# Mutating an antibody Fv against a Novosphingobium monooxygenase

The binder covers a surface of helices, strands and loops on the antibiotic biosynthesis monooxygenase of Novosphingobium sp., where hydrophobic side chains lie beside charged ones. All structures and binding changes described here are computed rather than measured.

Target sequence: MAEKENWGLLGRMVAKPGKRDELIAALQESSRDVPGKLVYLIQLEQDDPDAFWINEVWADKASYDACLTMPQVGRGMEAIQSLVAGMEHRTETVPLGDFD

Starting Fv: VH: QVQLQESGPGLVEPSGTLSLTCAVSGGSSDPFIIDTWVRQTPGTGLEWIGEIGPFNFKNYNPSLKSRVTISVDKSKNQFSLKLSSVIAADTAAYYCARGGEPNKAIDYWGQGTLVTVSS VL: DIQMTQSPSSLSASVGDRVSITCRASQNIYNYLNWYQQKPGKAPKLLINAASNLQSGVPSRVSGSGSGTDFTLTISSLQSEDFATYYCQQSDNNPSTFGQGTKVEIK

This is the structural model for those sequences.
Amino acid sequence: MAEKENWGLLGRMVAKPGKRDELIAALQESSRDVPGKLVYLIQLEQDDPDAFWINEVWADKASYDACLTMPQVGRGMEAIQSLVAGMEHRTETVPLGDFD
Amino acid sequence: QVQLQESGPGLVEPSGTLSLTCAVSGGSSDPFIIDTWVRQTPGTGLEWIGEIGPFNFKNYNPSLKSRVTISVDKSKNQFSLKLSSVIAADTAAYYCARGGEPNKAIDYWGQGTLVTVSS
Amino acid sequence: DIQMTQSPSSLSASVGDRVSITCRASQNIYNYLNWYQQKPGKAPKLLINAASNLQSGVPSRVSGSGSGTDFTLTISSLQSEDFATYYCQQSDNNPSTFGQGTKVEIK
């Protein structure tokens, strides 16, 4: 029971005005085929047209750390900096459930 | 090679605002850089104040959160610390520093600047 | 907050001695443990990240070990430039926290 070390990351991302769709498309592109990413859930905020939440579940924190060294992830992060106004409420979590 | 240098007043009156700037020279286009403020006193040792990371996400030490603001000026390659309502216990050496994910180890440190809260 | 407890608080040693400094975390921090050396009047200098990874330019007599809650910094043959205060730091969870330090003095 205590051996499963799934690791989660939750955050609120705010796009620059009018850029939310473009930002989400870029994030989904850069997240494709990343080893160890079990859940990548984007939820649009109903009251702010520029905001959305990203909820990620990873096999473990080591898998998340390894993805940061992938060149396509770094390039994706650089490419989206012009679309992002900011990030808020970044929180590391302990996900509960069965993630396949 | 990355170099960091603190600047700002070394003396602050009680109830005033401590304000420091860190100028960064050199460095890379690494998208996972985390810039940090740390302070040190003989009595309390090293204390992490807070950080600013990608997309300007910020984390502050809960013990200071109500009084601290960290901000960045990317056009000047600088980041700053403001600590409001200072008291004598805020007298310390203040360091700006830089690390990055994934390990968040602090690779580069400024020389430090002593800030004294005069009573 | 994660408490980091270093031991000993100070030690006296001679050139050539093997010294060990321990650091214990109040909860599992996996390998997110970093070691710093600080000389008087200077900023800390990163020696080791991720419990055991030596930084470039750090002599091989310095090593780190451990995972979970118990970590050790070892200097296998102390040299005159090793007189300093050593700090551990956990970088697993915010606020990041440091141990109280271990002062290494020449006997």

Numbering is sequential along each chain. Binder residues are marked HC (heavy chain) or LC (light chain), and unmarked residues belong to the target.

At the start, HC Pro31 and HC Phe32 rest on the helical surface around Met77, while HC Phe55 reaches Met13, Ile80 and Met87. HC Glu101 pairs with Arg90, and LC Asp92 with Lys61. Each design is built on the running best and compared with it.

## Design 1

Adding HC F55Y + HC G100L + HC P102Q + LC D92N is predicted to make binding tighter, and this design becomes the running best. In CDR-H2, HC Tyr55 keeps most of the phenylalanine's hydrophobic contacts and its backbone hydrogen bond with Met87. In CDR-H3, the longer HC Gln102 extends packing from Asp65 to Leu68 and Thr69, and HC Glu101 gains a hydrogen bond to Tyr64. HC Leu100 makes no steady contact, and LC Asn92 gives up the Lys61 salt bridge. Broader coverage of the helix may help, but no single mutation can be credited.

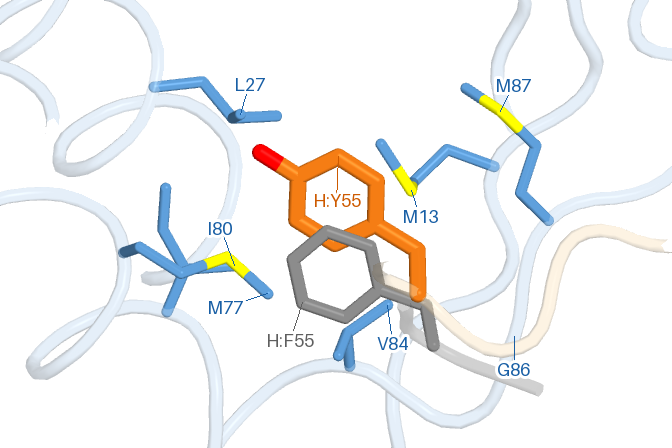
HC F55Y near Met13, Met77, Ile80 and Met87, with the old side chain gray, the new one orange and target residues blue. The close-ups each come from a single predicted structure, whose polar contacts are dashed; the text follows the consensus of the predictions, so the two can differ.

## Design 2

The HC E101Q substitution sharply reduces predicted affinity. Glutamine still hydrogen-bonds to Tyr64 and touches Leu68, but loses the Arg90 salt bridge and its packing on Tyr64. Since the two side chains are nearly the same shape, the missing negative charge is the likely cause.

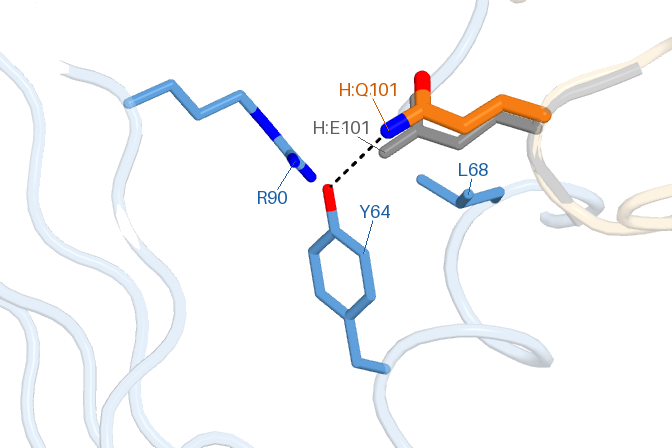
HC E101Q with Tyr64, Leu68 and Arg90.

## Design 3

Modelled binding after HC I33T improves, and the mutation is carried forward. Neither residue at this CDR-H1 position makes steady contact with the target, so the contacts do not explain the gain.

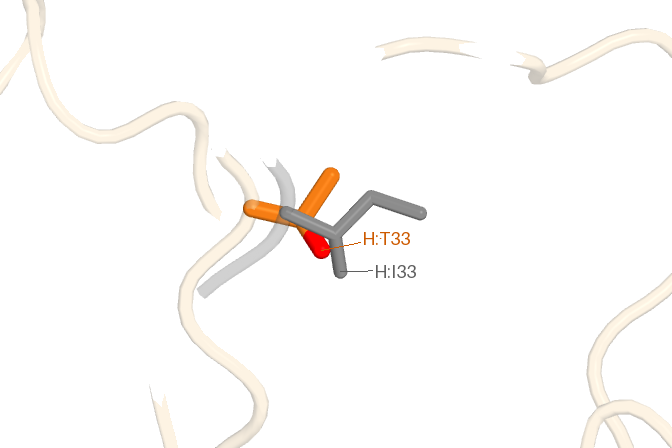
HC I33T, with no target residue close enough to be drawn.

## Design 4

Adding HC N56A is expected to weaken binding. The CDR-H2 asparagine only grazes the strand at Ala85, Gly86 and Met87, and alanine grazes Met87 alone. The polar amide may help seat the loop against this strand, although such light contacts are thin evidence.

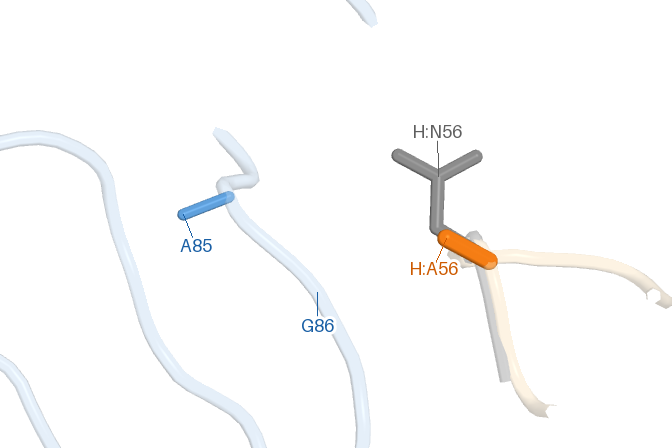
HC N56A beside Ala85 and Gly86.

## Design 5

The HC F57V + LC Y32R pair greatly reduces predicted affinity. The binder shifts, and HC Val57 lies on Ala85 and Gly86, whereas the phenylalanine lay on Met87 and Arg90. In CDR-L1, LC Arg32 loses the tyrosine's faint contact with Lys61. The hydrogen bonds from HC Tyr55 to Met87 and from HC Glu101 to Tyr64 both disappear. This displacement probably accounts for the loss, though either mutation could cause it.

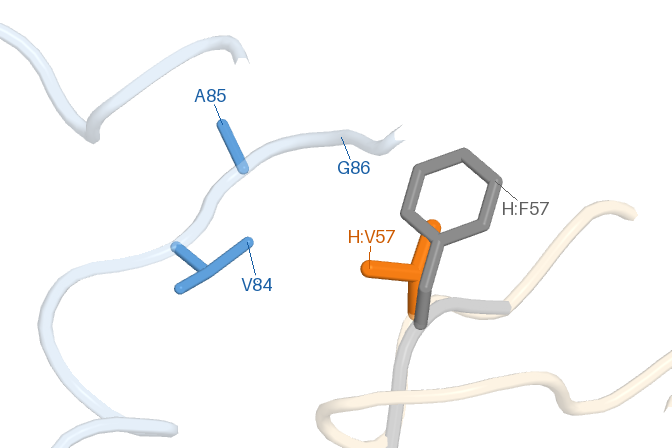
HC F57V near Val84, Ala85 and Gly86, with the old binder laid onto the new pose.

## Design 6

Computed binding after HC P31I + HC F32S + HC Y55N + HC F57M deteriorates severely. The variant has no reliable placement on the target, so its contacts cannot be read. It removes three aromatic rings that covered Leu68, Met77, Ile80 and Met87, and the small polar replacements at HC 32 and HC 55 plausibly suit that hydrophobic surface poorly.

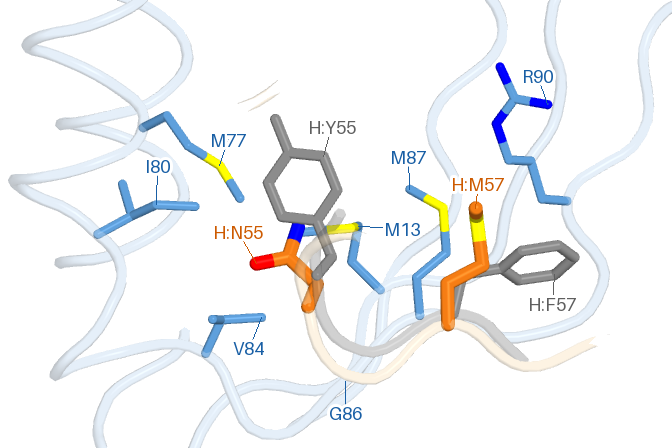
HC Y55N + HC F57M near Met77, Ile80, Met87 and Arg90, with the variant laid onto the earlier design's pose.

## Design 7

Adding HC P54R + HC Y55R + HC F57V + HC K104R is predicted to make binding far weaker. Again, the bound position is uncertain. Arginine at HC 55 would bring charge to the hydrophobic patch of Met13, Met77 and Ile80, a possible cause that cannot be separated from the other mutations.

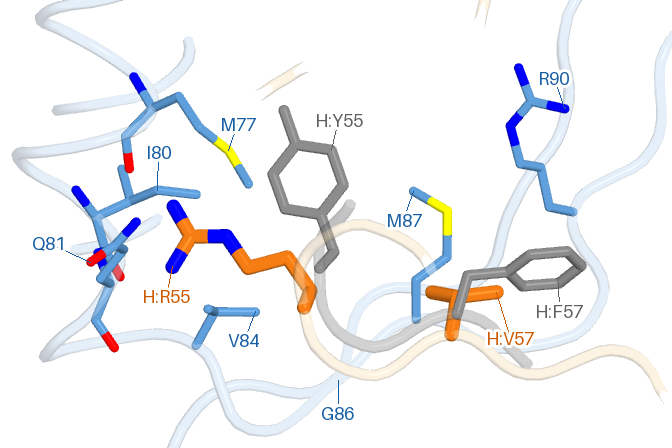
HC Y55R + HC F57V near Met77, Ile80, Met87 and Arg90, with the variant laid onto the earlier design's pose.

## Design 8

The HC K104D + LC P95T pair enhances predicted affinity and joins the running best. Reversing the charge in CDR-H3 exchanges a salt bridge with Glu92 for one with Lys61, although HC Asp104 also lies near the like-charged Asp65 and Glu92. LC Thr95, like the proline, has no steady contact. LC Tyr32 now packs on Lys61 and hydrogen-bonds to Trp7 and Glu92. Which mutation supplies the gain is unresolved.

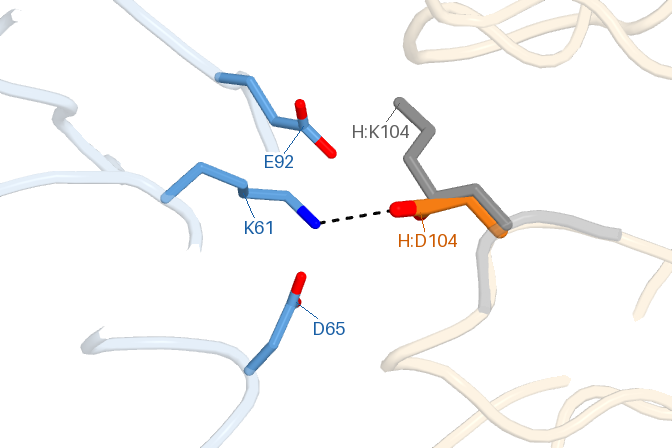
HC K104D among Lys61, Asp65 and Glu92.

## Design 9

Predicted binding after LC Y32I remains comparable, and the tyrosine is retained. Isoleucine loses the hydrogen bonds to Trp7 and Glu92 and the packing on Lys61, while HC Tyr55 picks up Val84. The tyrosine's contacts therefore appear to contribute little on balance, perhaps because water satisfies these polar groups about as well.

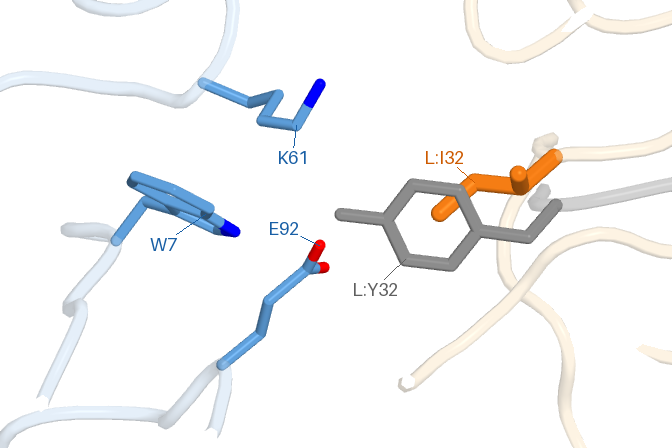
LC Y32I with Trp7, Lys61 and Glu92.

## Design 10

Adding HC D104R is expected to make binding essentially no different, so the aspartate stays. Arginine pairs with Glu92 and sits near the like-charged Lys61, reversing the previous arrangement. This mixed patch apparently offers either charge both a partner and a penalty, which cautions against crediting charge alone in design 8.

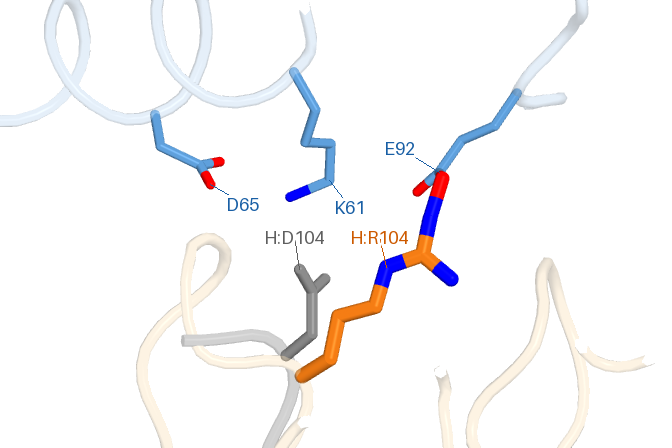
HC D104R among Lys61, Asp65 and Glu92.

## Design 11

The HC P31W substitution is about neutral for predicted affinity and is not kept. Tryptophan preserves the packing on Gly74 and Met77, reaches Glu78 and Gln81, and hydrogen-bonds to the Gly74 backbone. The position evidently has room for a large ring, but the added contacts bring no clear benefit.

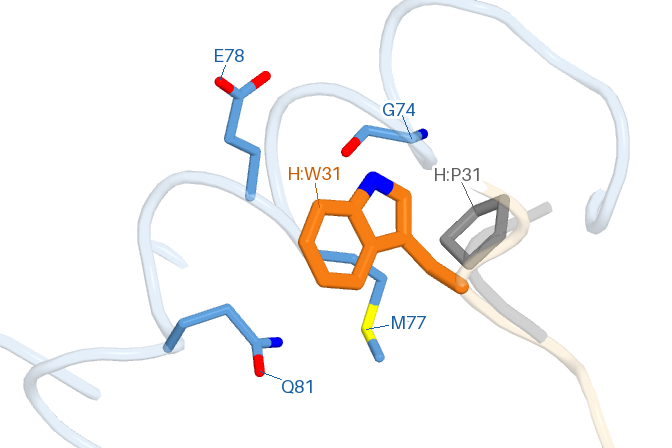
HC P31W with Gly74, Met77, Glu78 and Gln81.

## Design 12

Modelled binding after HC F32Y + HC P54L + HC F57Y + LC Y32F deteriorates greatly. HC Tyr32 keeps its packing and adds a hydrogen bond to the Val73 backbone, HC Leu54 presses on Met77 where proline only brushed it, and HC Tyr57 still covers Met87 and Arg90. LC Phe32 loses the tyrosine's hydrogen bonds, which design 9 suggests are dispensable. The contacts do not explain so large a fall, though a partly buried hydroxyl at HC 32 or the loss of the rigid HC Pro54 might.

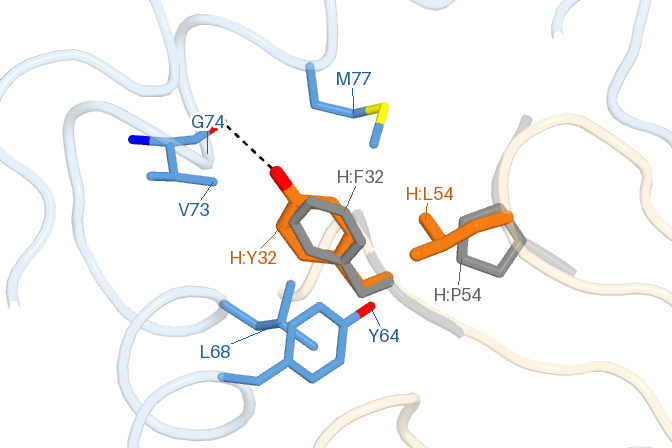
HC F32Y + HC P54L near Tyr64, Leu68, Val73 and Met77.

## Design 13

Adding HC F57E is predicted to tighten binding, giving a new running best. Glutamate keeps the contact with Met87 and gives up the packing on Arg90, while the HC Pro54 backbone gains a hydrogen bond to Gln81. A negative charge near Arg90 may be favorable, but HC Glu57 forms no salt bridge, and a small adjustment of CDR-H2 is also plausible.

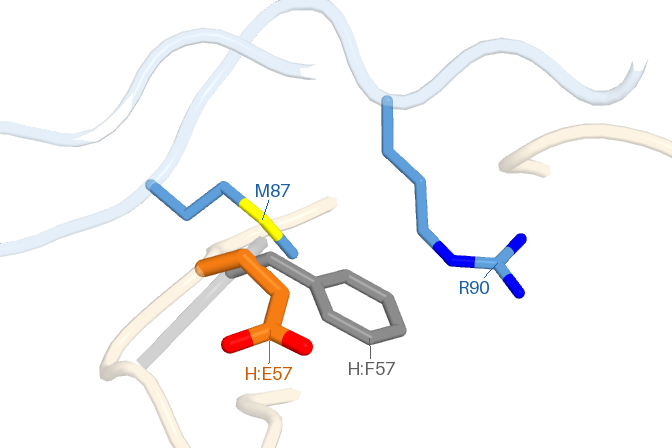
HC F57E with Met87 and Arg90.

## Design 14

The HC F32R + HC Q102F pair strongly reduces predicted affinity. HC Arg32 still touches Leu68 and Met77 but loses Val73, and HC Phe102 meets Asp65, Leu68 and Thr69 just as glutamine did. The pair puts a charge on a hydrophobic surface and a nonpolar ring against a partly polar one, and either mismatch could be responsible.

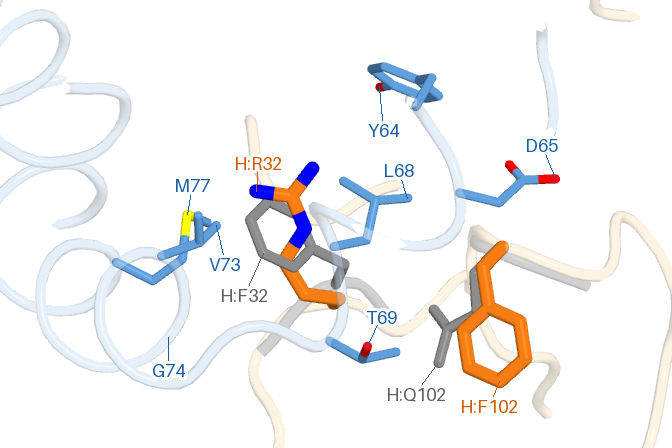
HC F32R + HC Q102F with Asp65, Leu68, Thr69, Val73 and Met77.

## Design 15

Computed binding after HC P54I + LC Y32E deteriorates. HC Ile54 lacks the backbone hydrogen bond to Gln81 and only skims Tyr64 and Met77. LC Glu32 replaces the tyrosine's contacts with a like charge beside Glu92, and HC Asp104 loses its Lys61 salt bridge. Repulsion and an altered CDR-H2 are both possible causes.

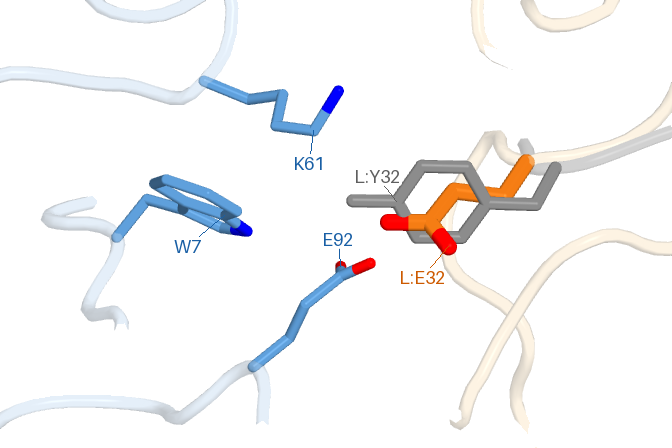
LC Y32E with Trp7, Lys61 and Glu92.

## Design 16

Adding HC N56S + HC E57F + LC Y32N + LC N94T is expected to make binding weaker. In the running best, HC Asn56 and LC Asn94 hydrogen-bond to the backbones of Ala85 and Arg90, respectively, and their shorter replacements lose these bonds. LC Asn32 makes no steady contact, and the links to Gln81 and from HC Asp104 to Lys61 lapse. HC Phe57 regains Arg90, but it reverses the favorable mutation of design 13, which alone might explain the decline.

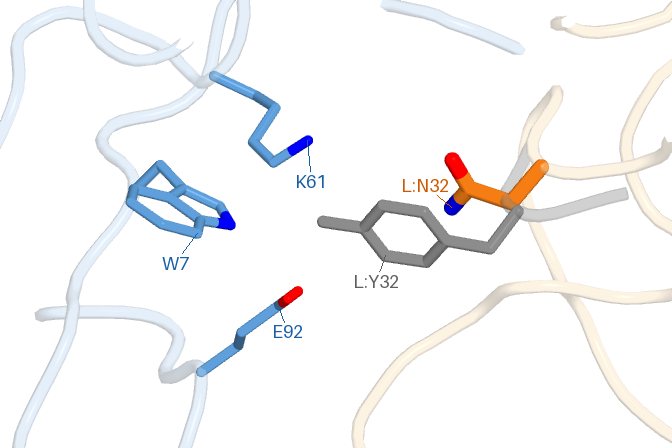
LC Y32N with Trp7, Lys61 and Glu92.

## Design 17

The HC P31K + HC F32L + HC Y55F + HC D104K combination greatly reduces predicted affinity. HC Lys31 leaves Gly74 and Met77, HC Leu32 loses Val73, and HC Lys104 trades the Lys61 salt bridge for a like charge near Arg90. HC Phe55 reproduces the tyrosine's contacts. HC Glu101 also loses Leu68 and HC Gln102 loses Thr69, suggesting a looser hold on the helical surface that no one mutation can be blamed for.

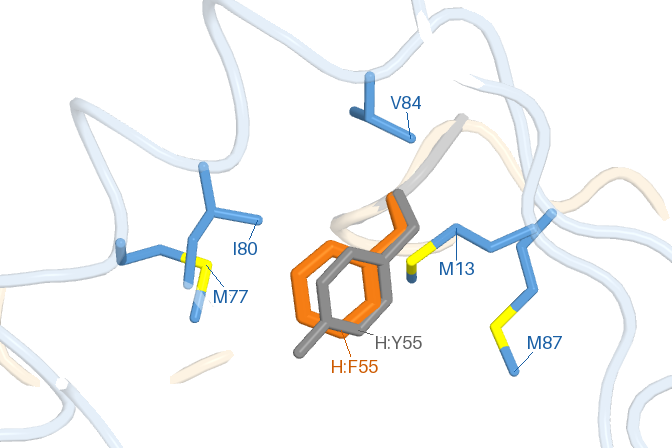
HC Y55F with Met13, Met77, Ile80, Val84 and Met87.

## Design 18

Predicted binding after HC P54W deteriorates sharply. Tryptophan keeps the backbone hydrogen bond to Gln81 and adds packing on Met77, so the contacts offer little explanation. Every design replacing HC Pro54 fares worse, and this one isolates the position, suggesting that proline's compact, rigid ring helps shape CDR-H2.

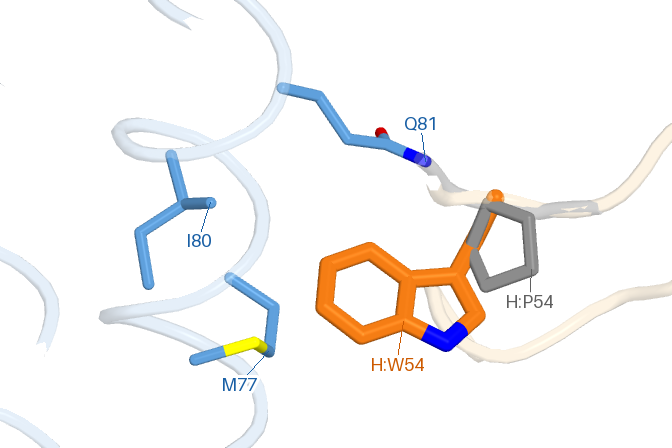
HC P54W with Met77, Ile80 and Gln81.

## What the predictions favor

The best design overall is design 13, which carries HC I33T + HC F55Y + HC F57E + HC G100L + HC P102Q + HC K104D + LC D92N + LC P95T. It is predicted to bind far better than the starting Fv, through a confidently modelled interface.

Final Fv: VH: QVQLQESGPGLVEPSGTLSLTCAVSGGSSDPFTIDTWVRQTPGTGLEWIGEIGPYNEKNYNPSLKSRVTISVDKSKNQFSLKLSSVIAADTAAYYCARGLEQNDAIDYWGQGTLVTVSS VL: DIQMTQSPSSLSASVGDRVSITCRASQNIYNYLNWYQQKPGKAPKLLINAASNLQSGVPSRVSGSGSGTDFTLTISSLQSEDFATYYCQQSNNNTSTFGQGTKVEIK

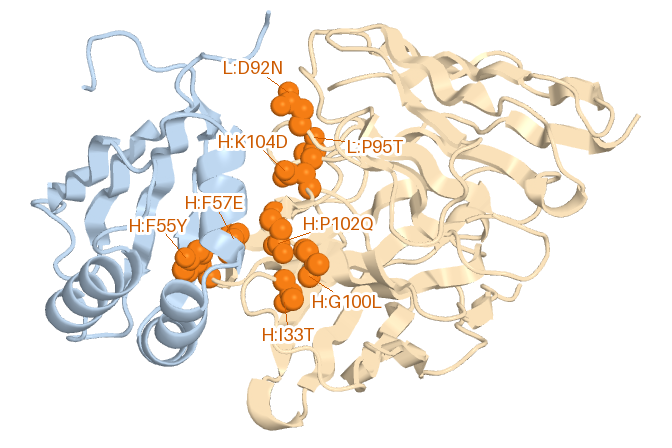
The final complex, with the target pale blue, the binder pale orange and side chains that differ from the start as orange spheres.

The predictions favor a heavy chain that covers the target's hydrophobic surface with aromatic rings: HC Phe32 on Leu68, Val73 and Met77, and HC Tyr55 on Met13, Met77, Ile80 and Met87, with its backbone bonded to Met87. These preferences rest on combined mutations. Single mutations give firmer support for an acid at HC 101 facing Arg90, proline at HC 54, asparagine at HC 56 beside the strand, glutamate over phenylalanine at HC 57, and threonine over isoleucine at HC 33. The polar HC Gln102 is compatible with Asp65, Leu68 and Thr69.

The periphery appears more tolerant, accepting tryptophan at HC 31, either aspartate or arginine at HC 104, and isoleucine at LC 32 with little predicted change. The predictions argue chiefly against neutralizing HC Glu101, putting bulk at HC 54 or truncating HC Asn56, and more tentatively against small polar or charged side chains in place of the two central rings.